Nanobody substitutions against a bacterial PilZ domain-containing protein

Target, a PilZ domain-containing protein: MTSPMERRRFSRITVSLPVEYHTRLPDTDAPFQGQGVLRDISLGGTYFHVDPDTSFQPGQILSLTVFAPLPYLEDTDITHLQATGEVIRFDPPAPNRPQAGVALNFLGDLTFCTTPAQPMF

Starting nanobody, numbered sequentially like the target: QVQLQESGGGLVQPGGSLRLSCAASGDISSIAIFGWYRQSPGKQRELVATITSDGFTLHVYSVKGRFTISRENAKNAWYLQMNSLKPEDTGVYYCHANLRSGGYSWGQGTQVTVSS

Modelled complex:
Amino acid sequence: MTSPMERRRFSRITVSLPVEYHTRLPDTDAPFQGQGVLRDISLGGTYFHVDPDTSFQPGQILSLTVFAPLPYLEDTDITHLQATGEVIRFDPPAPNRPQAGVALNFLGDLTFCTTPAQPMF
Amino acid sequence: QVQLQESGGGLVQPGGSLRLSCAASGDISSIAIFGWYRQSPGKQRELVATITSDGFTLHVYSVKGRFTISRENAKNAWYLQMNSLKPEDTGVYYCHANLRSGGYSWGQGTQVTVSS
Repeated sequence: MTSPMERRRFSRITVSLPVEYHTRLPDTDAPFQGQGVLRDISLGGTYFHVDPDTSFQPGQILSLTVFAPLPYLEDTDITHLQATGEVIRFDPPAPNRPQAGVALNFLGDLTFCTTPAQPMF
Repeated sequence: QVQLQESGGGLVQPGGSLRLSCAASGDISSIAIFGWYRQSPGKQRELVATITSDGFTLHVYSVKGRFTISRENAKNAWYLQMNSLKPEDTGVYYCHANLRSGGYSWGQGTQVTVSS
């Protein structure tokens, strides 16, 4: 039985971590990738910030990598997380919030990886 | 194994500048991602900036334009130049490295205090 503390730790974690994403542009089908900053993550989805010049559309599929240091997992051999997800909301930059935001719903299980982390950038 | 040691913290007035250094020893070539993190009193440790071995940088938006991460290969050192400092920047600053060989390393932290 999962404890209330464990459910709380994995239901939603507020965290600031480097991420990389990969996708294909919807109009050209060209590969597109970039960096961002994670804001929160759960087993089912995530919210992360990207450069203000970047945009996504709901329904767009992204591959996401979240790099250590991963809170609550620092006593494990897990080095990064991987997921594929669908954009469910895109928050463009606003005068009071200069970064753009992406809400991503995971299409499969969040993968807890033990291989060495290898950034594309 | 990689060992990391921060230096350069201190007390500074708002609007001032500091330069943090992180000296690395051991298997330096295994560092894939180097980062600065900070922890303010009563808050979770948060990302400040990263630099990859290929030189790509990422700065969180609250420091973009004010802080600059950099690397000096000849000295096996990384830096965080912090300009236009604000009281909100107060905290313990840590360097961190993700390793291609697997695992990671943390420095011990250096205190930055921005106060009148």

All structures and effects described here came from calculation, and none was measured in an experiment.

The first mutant combined I33L, T52I and F56L. Nanobody Ile33 in CDR1 had rested against target Phe67 and Pro119. In CDR2, Thr52 and Phe56 had contacted target Phe121, with Thr52 also hydrogen bonding to its backbone. Predicted binding was greatly reduced. Leu33 kept only Phe67, both CDR2 positions left Phe121, and the salt bridge from nanobody Arg45 to target Glu74 disappeared. Isoleucine lacks threonine's hydroxyl, which may have helped release the target's C-terminal tail.

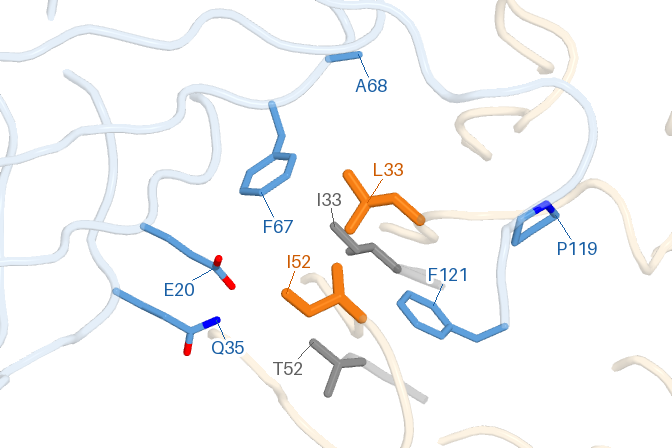
T52I and I33L near target Glu20, Gln35, Phe67, Pro119 and Phe121, with old side chains in gray, new ones in orange and target residues in blue. In every panel, a dashed line is a polar contact in that particular model; the text follows the consensus of the predictions, so the two can differ.

R100Y, S101D and G102I changed a stretch of CDR3 that had only grazed target Pro116. The calculation strongly disfavored this mutant and gave no reliable binding geometry. Such faint original contacts did not explain the loss, although replacing a flexible glycine may have altered the loop.

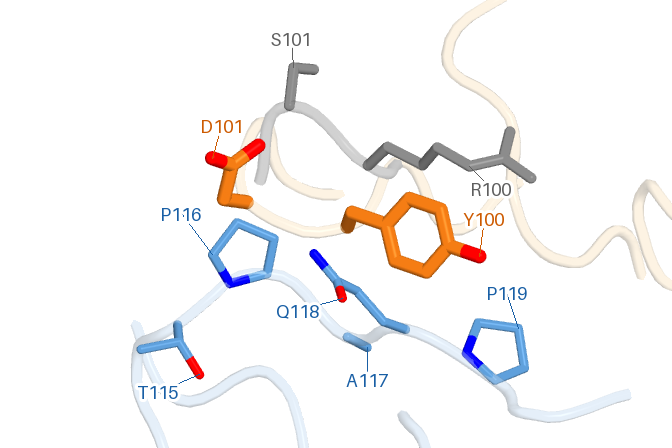
R100Y and S101D, overlaid on the parent's pose, beside target residues Thr115 to Pro119.

Next came T57I, G103A and Y104S. Nanobody Thr57 and Gly103 had lightly touched target Gln35 and Thr79, respectively, while Tyr104 had hydrogen bonded to the backbone of target Glu74. The result was a large predicted loss, with the complex left uncertain. Serine was probably too short to take over from tyrosine.

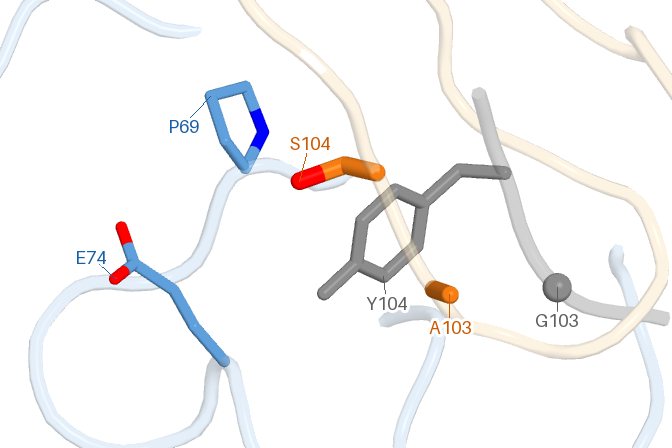
Y104S and G103A with target Pro69 and Glu74.

I33P, F56L and Y104K replaced nanobody residues that had met target Phe67 and Pro119, Phe121, and Glu74, respectively. Predicted binding fell sharply, and the nanobody could not be placed with confidence. Proline may have distorted CDR1, but three contact sites had changed at once.

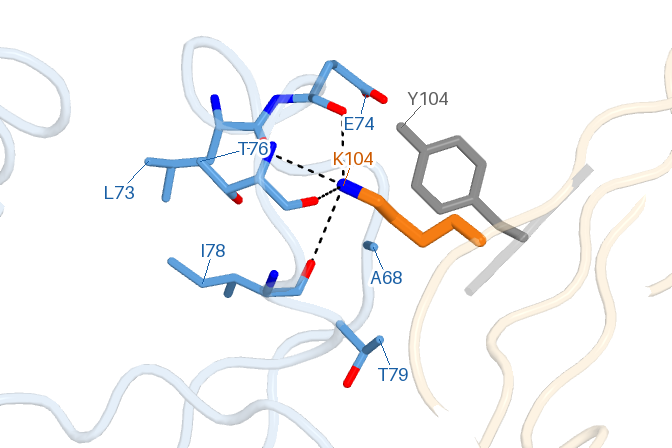
Y104K among target Ala68, Leu73, Glu74, Thr76, Ile78 and Thr79.

In the A32S, T50I, G103L mutant, the original Ala32 had lain against target Pro119, Thr50 against target Pro18, and Gly103 just within reach of target Thr79. This combination was heavily disfavored by the calculation. No dependable pose emerged, so crowding by the larger side chains at 50 and 103 remained only a possibility.

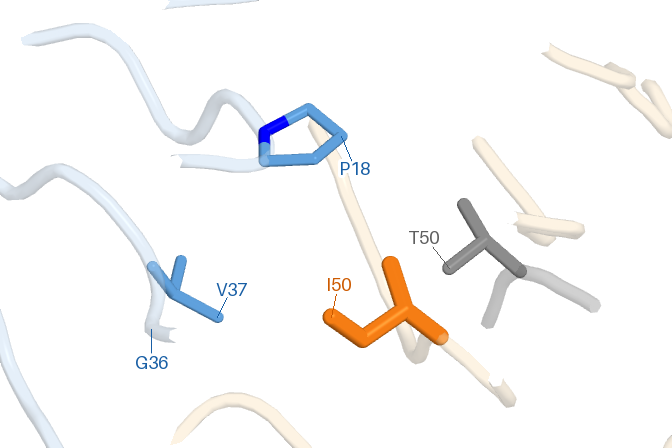
T50I beside target Pro18, Gly36 and Val37.

A32D, S53D and D54N followed. Nanobody Ala32 and Asp54 had contacted target Pro119 and Phe121, respectively, and Ser53 had no consistent partner. A large loss was predicted, without a well-defined complex. Aspartate at 32 would have brought a charge against a nonpolar proline ring, a plausible cost.

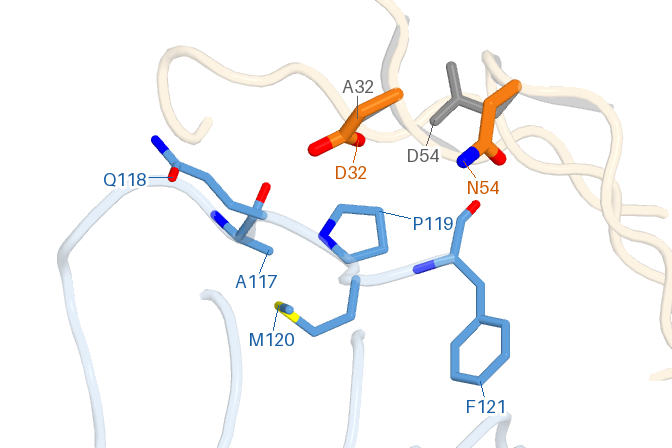
A32D and D54N, overlaid on the parent's pose, along target residues Ala117 to Phe121.

Another mutant joined A32S with L99I and S101D. Ala32 had contacted target Pro119, whereas the two CDR3 residues had merely brushed target Pro116. Predicted binding was much reduced, and the binding mode was unresolved. A32S and S101D had each appeared in an earlier disfavored mutant, but neither was tested alone.

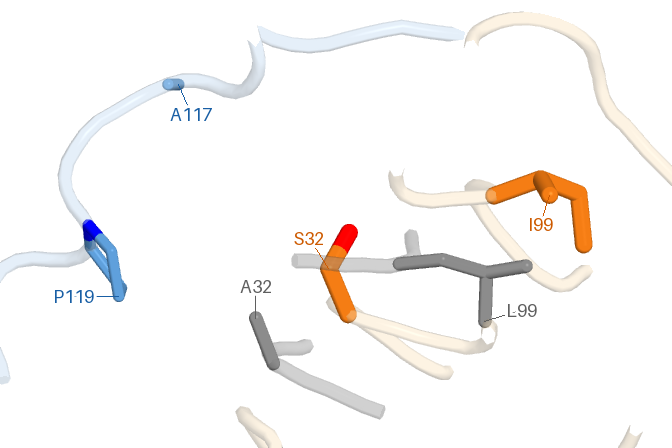
A32S and L99I near target Ala117 and Pro119.

T50H, F56Y and N98D altered the nanobody's contacts with target Pro18 and Phe121 and its hydrogen bond from Asn98 to the backbone of target Ala68. The calculation went strongly against this mutant and settled on no trustworthy pose. Unlike asparagine, charged aspartate cannot donate a side-chain hydrogen bond, which may have mattered at Ala68.

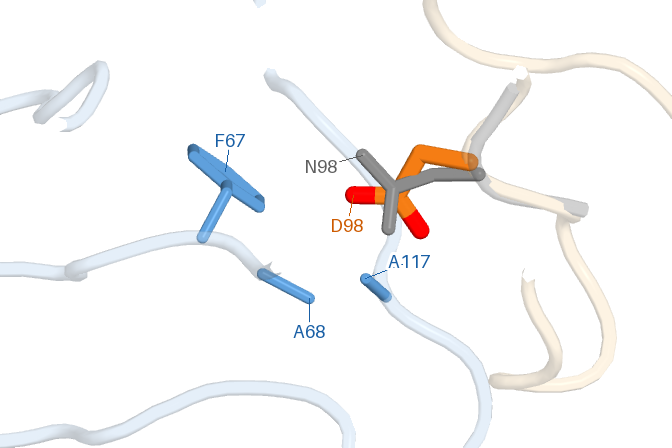
N98D, overlaid on the parent's pose, with target Phe67, Ala68 and Ala117.

A32D, I33P and Y104R changed both CDR1 residues lying against target Pro119, along with the tyrosine bonded to target Glu74. The predicted loss was large, and the nanobody's placement was again uncertain. A charge and a backbone kink side by side may have spoiled the small nonpolar patch on CDR1.

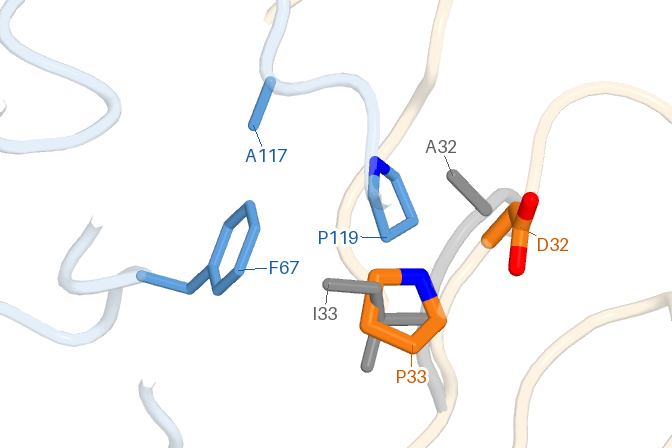
I33P and A32D, overlaid on the parent's pose, near target Phe67, Ala117 and Pro119.

T52Q, D54A and Y104H were then made together. Nanobody Thr52 and Asp54 had contacted target Phe121, with Thr52 bonding to its backbone, and Tyr104 had bonded to the backbone of target Glu74. Predicted binding was improved. Gln52 preserved both interactions with Phe121 and added hydrogen bonds to target Glu20 and Gln35. Ala54 still touched Phe121, while His104 traded the hydrogen bond for packing against target Ala68 and Pro69. Glutamine's longer reach and its donor and acceptor groups seemed well suited to linking the target's strands with its tail, though its share of the gain was not isolated. All three substitutions were carried forward in the new parent sequence.

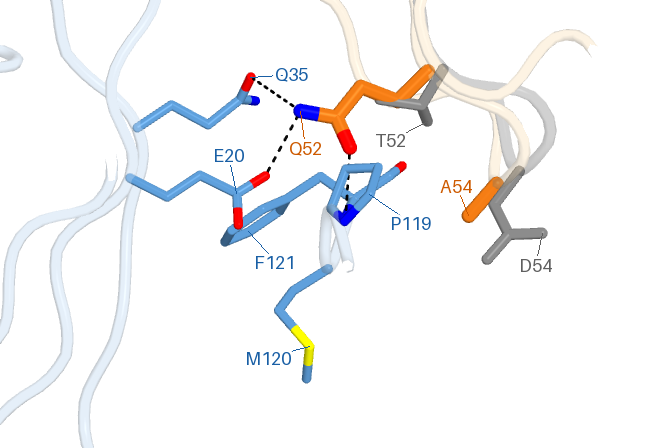
T52Q and D54A with target Glu20, Gln35, Pro119, Met120 and Phe121.

On that parent, A32D, T57P and H104R replaced residues that had contacted target Pro119, grazed target Gln35, and rested against target Ala68 and Pro69, respectively. The mutant was strongly disfavored by the calculation. Arg104 formed hydrogen bonds to the target backbone at Leu73, Glu74, Thr76 and Ile78, but left Pro69. Nanobody Asp32 and Ile33 both lost Pro119, and Gln52 lost its bond to Gln35. The new bonds apparently could not make up for these losses.

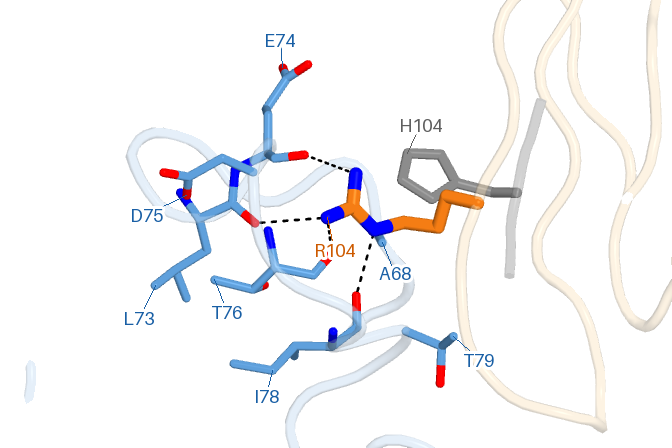
H104R with target Ala68, Leu73 to Thr76, Ile78 and Thr79.

N98H, R100L and G102S were all in CDR3. Asn98 had bonded to the backbone of target Ala68, Arg100 had skimmed target Pro116, and Gly102 had skimmed target Thr79 and Pro116. Predicted binding dropped steeply. His98 lay against target Ala68, Thr79 and Ala117 without the hydrogen bond, and Leu100 and Ser102 made only glancing contacts. Nanobody Trp106 also lost a hydrogen bond to target Glu74. Extra packing at 98 seemed a poor substitute for the amide's bond.

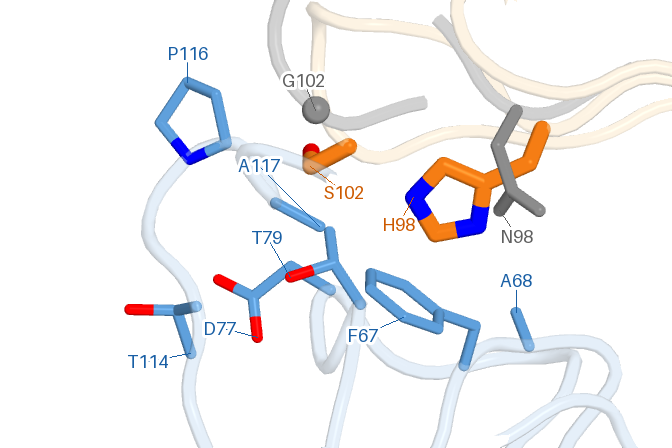
N98H and G102S near target Phe67, Ala68, Asp77, Thr79, Pro116 and Ala117.

The next mutant carried Q52D, T57A and G102Q. Gln52 had hydrogen bonded to target Glu20, Gln35 and Phe121, while Thr57 had been marginally in touch with target Gln35, and Gly102 with target Thr79 and Pro116. A large predicted loss followed. Asp52 still touched Phe121 but made none of the hydrogen bonds, and the other two contacts stayed faint. Aspartate is shorter, lacks a donor and would be repelled by Glu20, making it the likeliest cause.

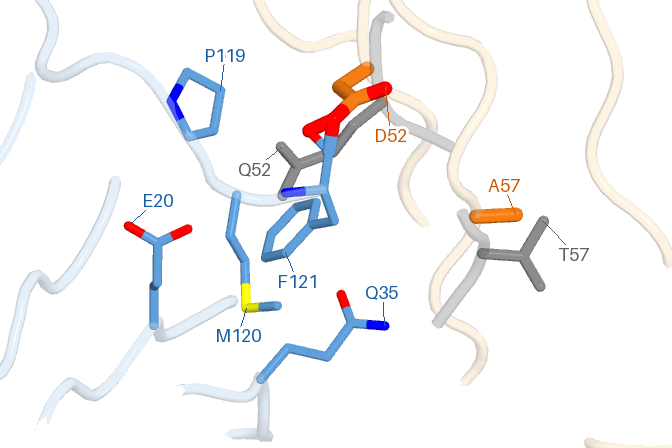
Q52D and T57A near target Glu20, Gln35 and Phe121.

S53Y, F56V and S101T came next. Ser53 and Ser101 had only brushed target Phe121 and Pro116, respectively. Phe56 had lain against Phe121 and shared a backbone-to-backbone hydrogen bond with it. This mutant was favored by the calculation. Val56 kept both interactions, Tyr53 had no lasting contact, and Thr101 remained peripheral. The contacts did not explain the gain, although valine's preference for extended backbone may have supported the pairing with Phe121. The parent sequence took on all three substitutions.

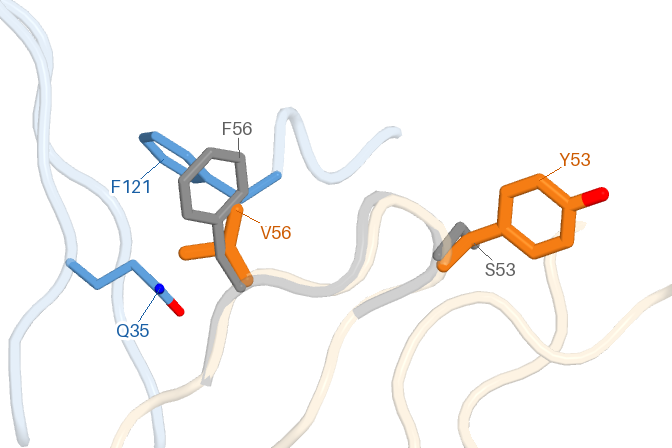
F56V and S53Y with target Gln35 and Phe121.

G55K, L58Y and T101V were added to this parent. Nanobody Leu58 had sat against target Pro18, Gln35 and Val37, while Gly55 and Thr101 had grazed target Phe121 and Pro116, respectively. Predicted binding was greatly reduced. Tyr58 left Pro18 for target Gly36, Lys55 found no stable partner, and Val101 brushed target Thr114. Nanobody Tyr53 picked up target Ala117 and Pro119, but Ala32 and Ile33 lost Pro119, and Leu47 lost target Leu17. The larger ring at 58 or the loss of glycine flexibility may have shifted the fit.

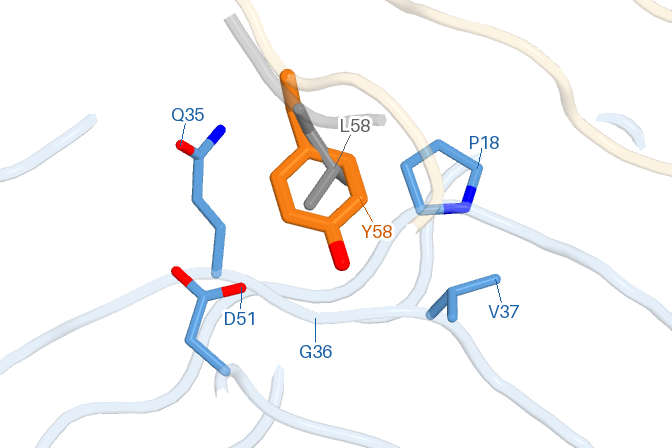
L58Y among target Pro18, Gln35, Gly36, Val37 and Asp51.

Q52F, H96F and N98Y introduced aromatic rings. Gln52 had bonded to target Glu20, Gln35 and Phe121, His96 had contacted target Pro69, and Asn98 had bonded to the backbone of target Ala68. The calculation strongly disfavored the combination. Phe52 met target Pro18 and Gln35, Phe96 met Ala68 and Pro69, and Tyr98 met target Phe67, Ala68 and Thr79. The hydrogen bonds at 52 and 98 were gone, as was one from the backbone of nanobody Leu47 to target Ser16. These sites appeared to need polar partners more than bulk.

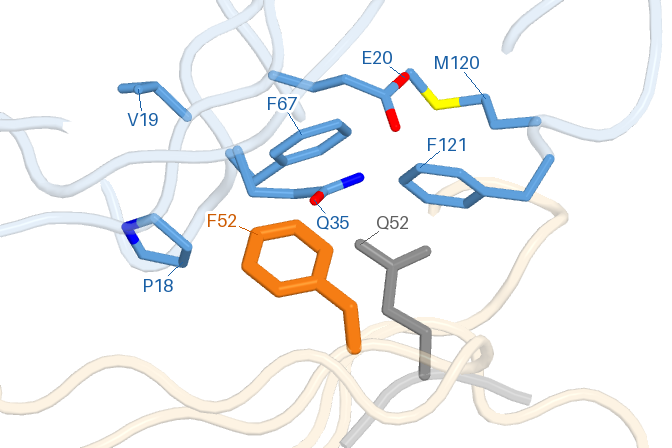
Q52F near target Pro18, Glu20, Gln35, Phe67 and Phe121.

T57R, L58T and G102L were also tried. In this parent, the backbone of Thr57 had hydrogen bonded to target Gln35, Leu58 had covered target Pro18, Gln35 and Val37, and Gly102 had lightly touched target Thr79 and Pro116. A large loss was predicted, and no credible pose was obtained. Threonine was probably too small and polar to fill leucine's place.

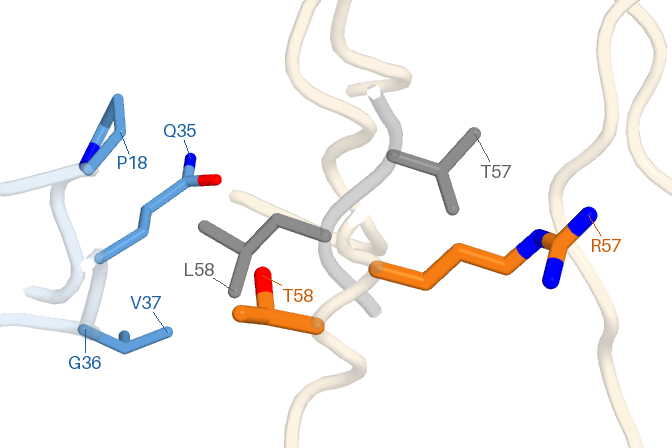
L58T and T57R with target Pro18, Gln35, Gly36 and Val37.

The best design overall carried T52Q, S53Y, D54A, F56V, S101T and Y104H. Its modelled interface was confident, and its predicted binding was much improved over the start.

Final nanobody: QVQLQESGGGLVQPGGSLRLSCAASGDISSIAIFGWYRQSPGKQRELVATIQYAGVTLHVYSVKGRFTISRENAKNAWYLQMNSLKPEDTGVYYCHANLRTGGHSWGQGTQVTVSS

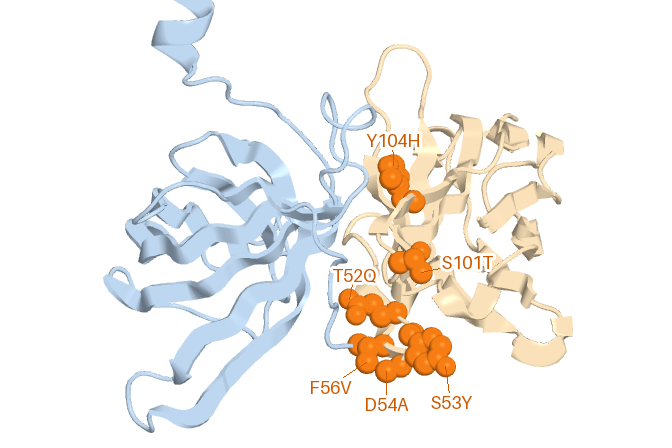
The final complex, with the target in pale blue, the nanobody in pale orange and side chains that differ from the start as orange spheres.

The predictions favored a nanobody with compact, largely nonpolar contacts and a few well-placed hydrogen bonds, though every substitution was judged in combination. In CDR2, they favored a neutral amide, Gln52, linking target Glu20, Gln35 and Phe121, with Val56 against Phe121 and Thr50 and Leu58 against target Pro18. In CDR1, small Ala32 and aliphatic Ile33 suited target Pro119, with Ile33 also reaching Phe67. In CDR3, the favored arrangement had Asn98 bonding to target Ala68, and the rings of His96 and His104 against target Pro69.

The framework, which was never varied, supplied much of the remaining modelled interface. Nanobody Tyr37 and Trp106 met target Pro69, Leu47 lay along target Ser16 to Pro18 and Val37, Tyr61 met target Pro52, Pro98 and Gln99, and Lys64 paired with target Asp51.

The calculation disfavored mutants with polar or charged residues at nanobody position 32, leucine or proline at 33, hydrophobic or acidic residues at 52, and serine or long basic side chains at 104. The same held for every mutant that replaced Thr50, Thr57, Leu58, Asn98, Gly102 or Gly103. New contacts brought no predicted gain when the hold on target Pro119 or the hydrogen bonds at nanobody positions 52 and 98 were lost.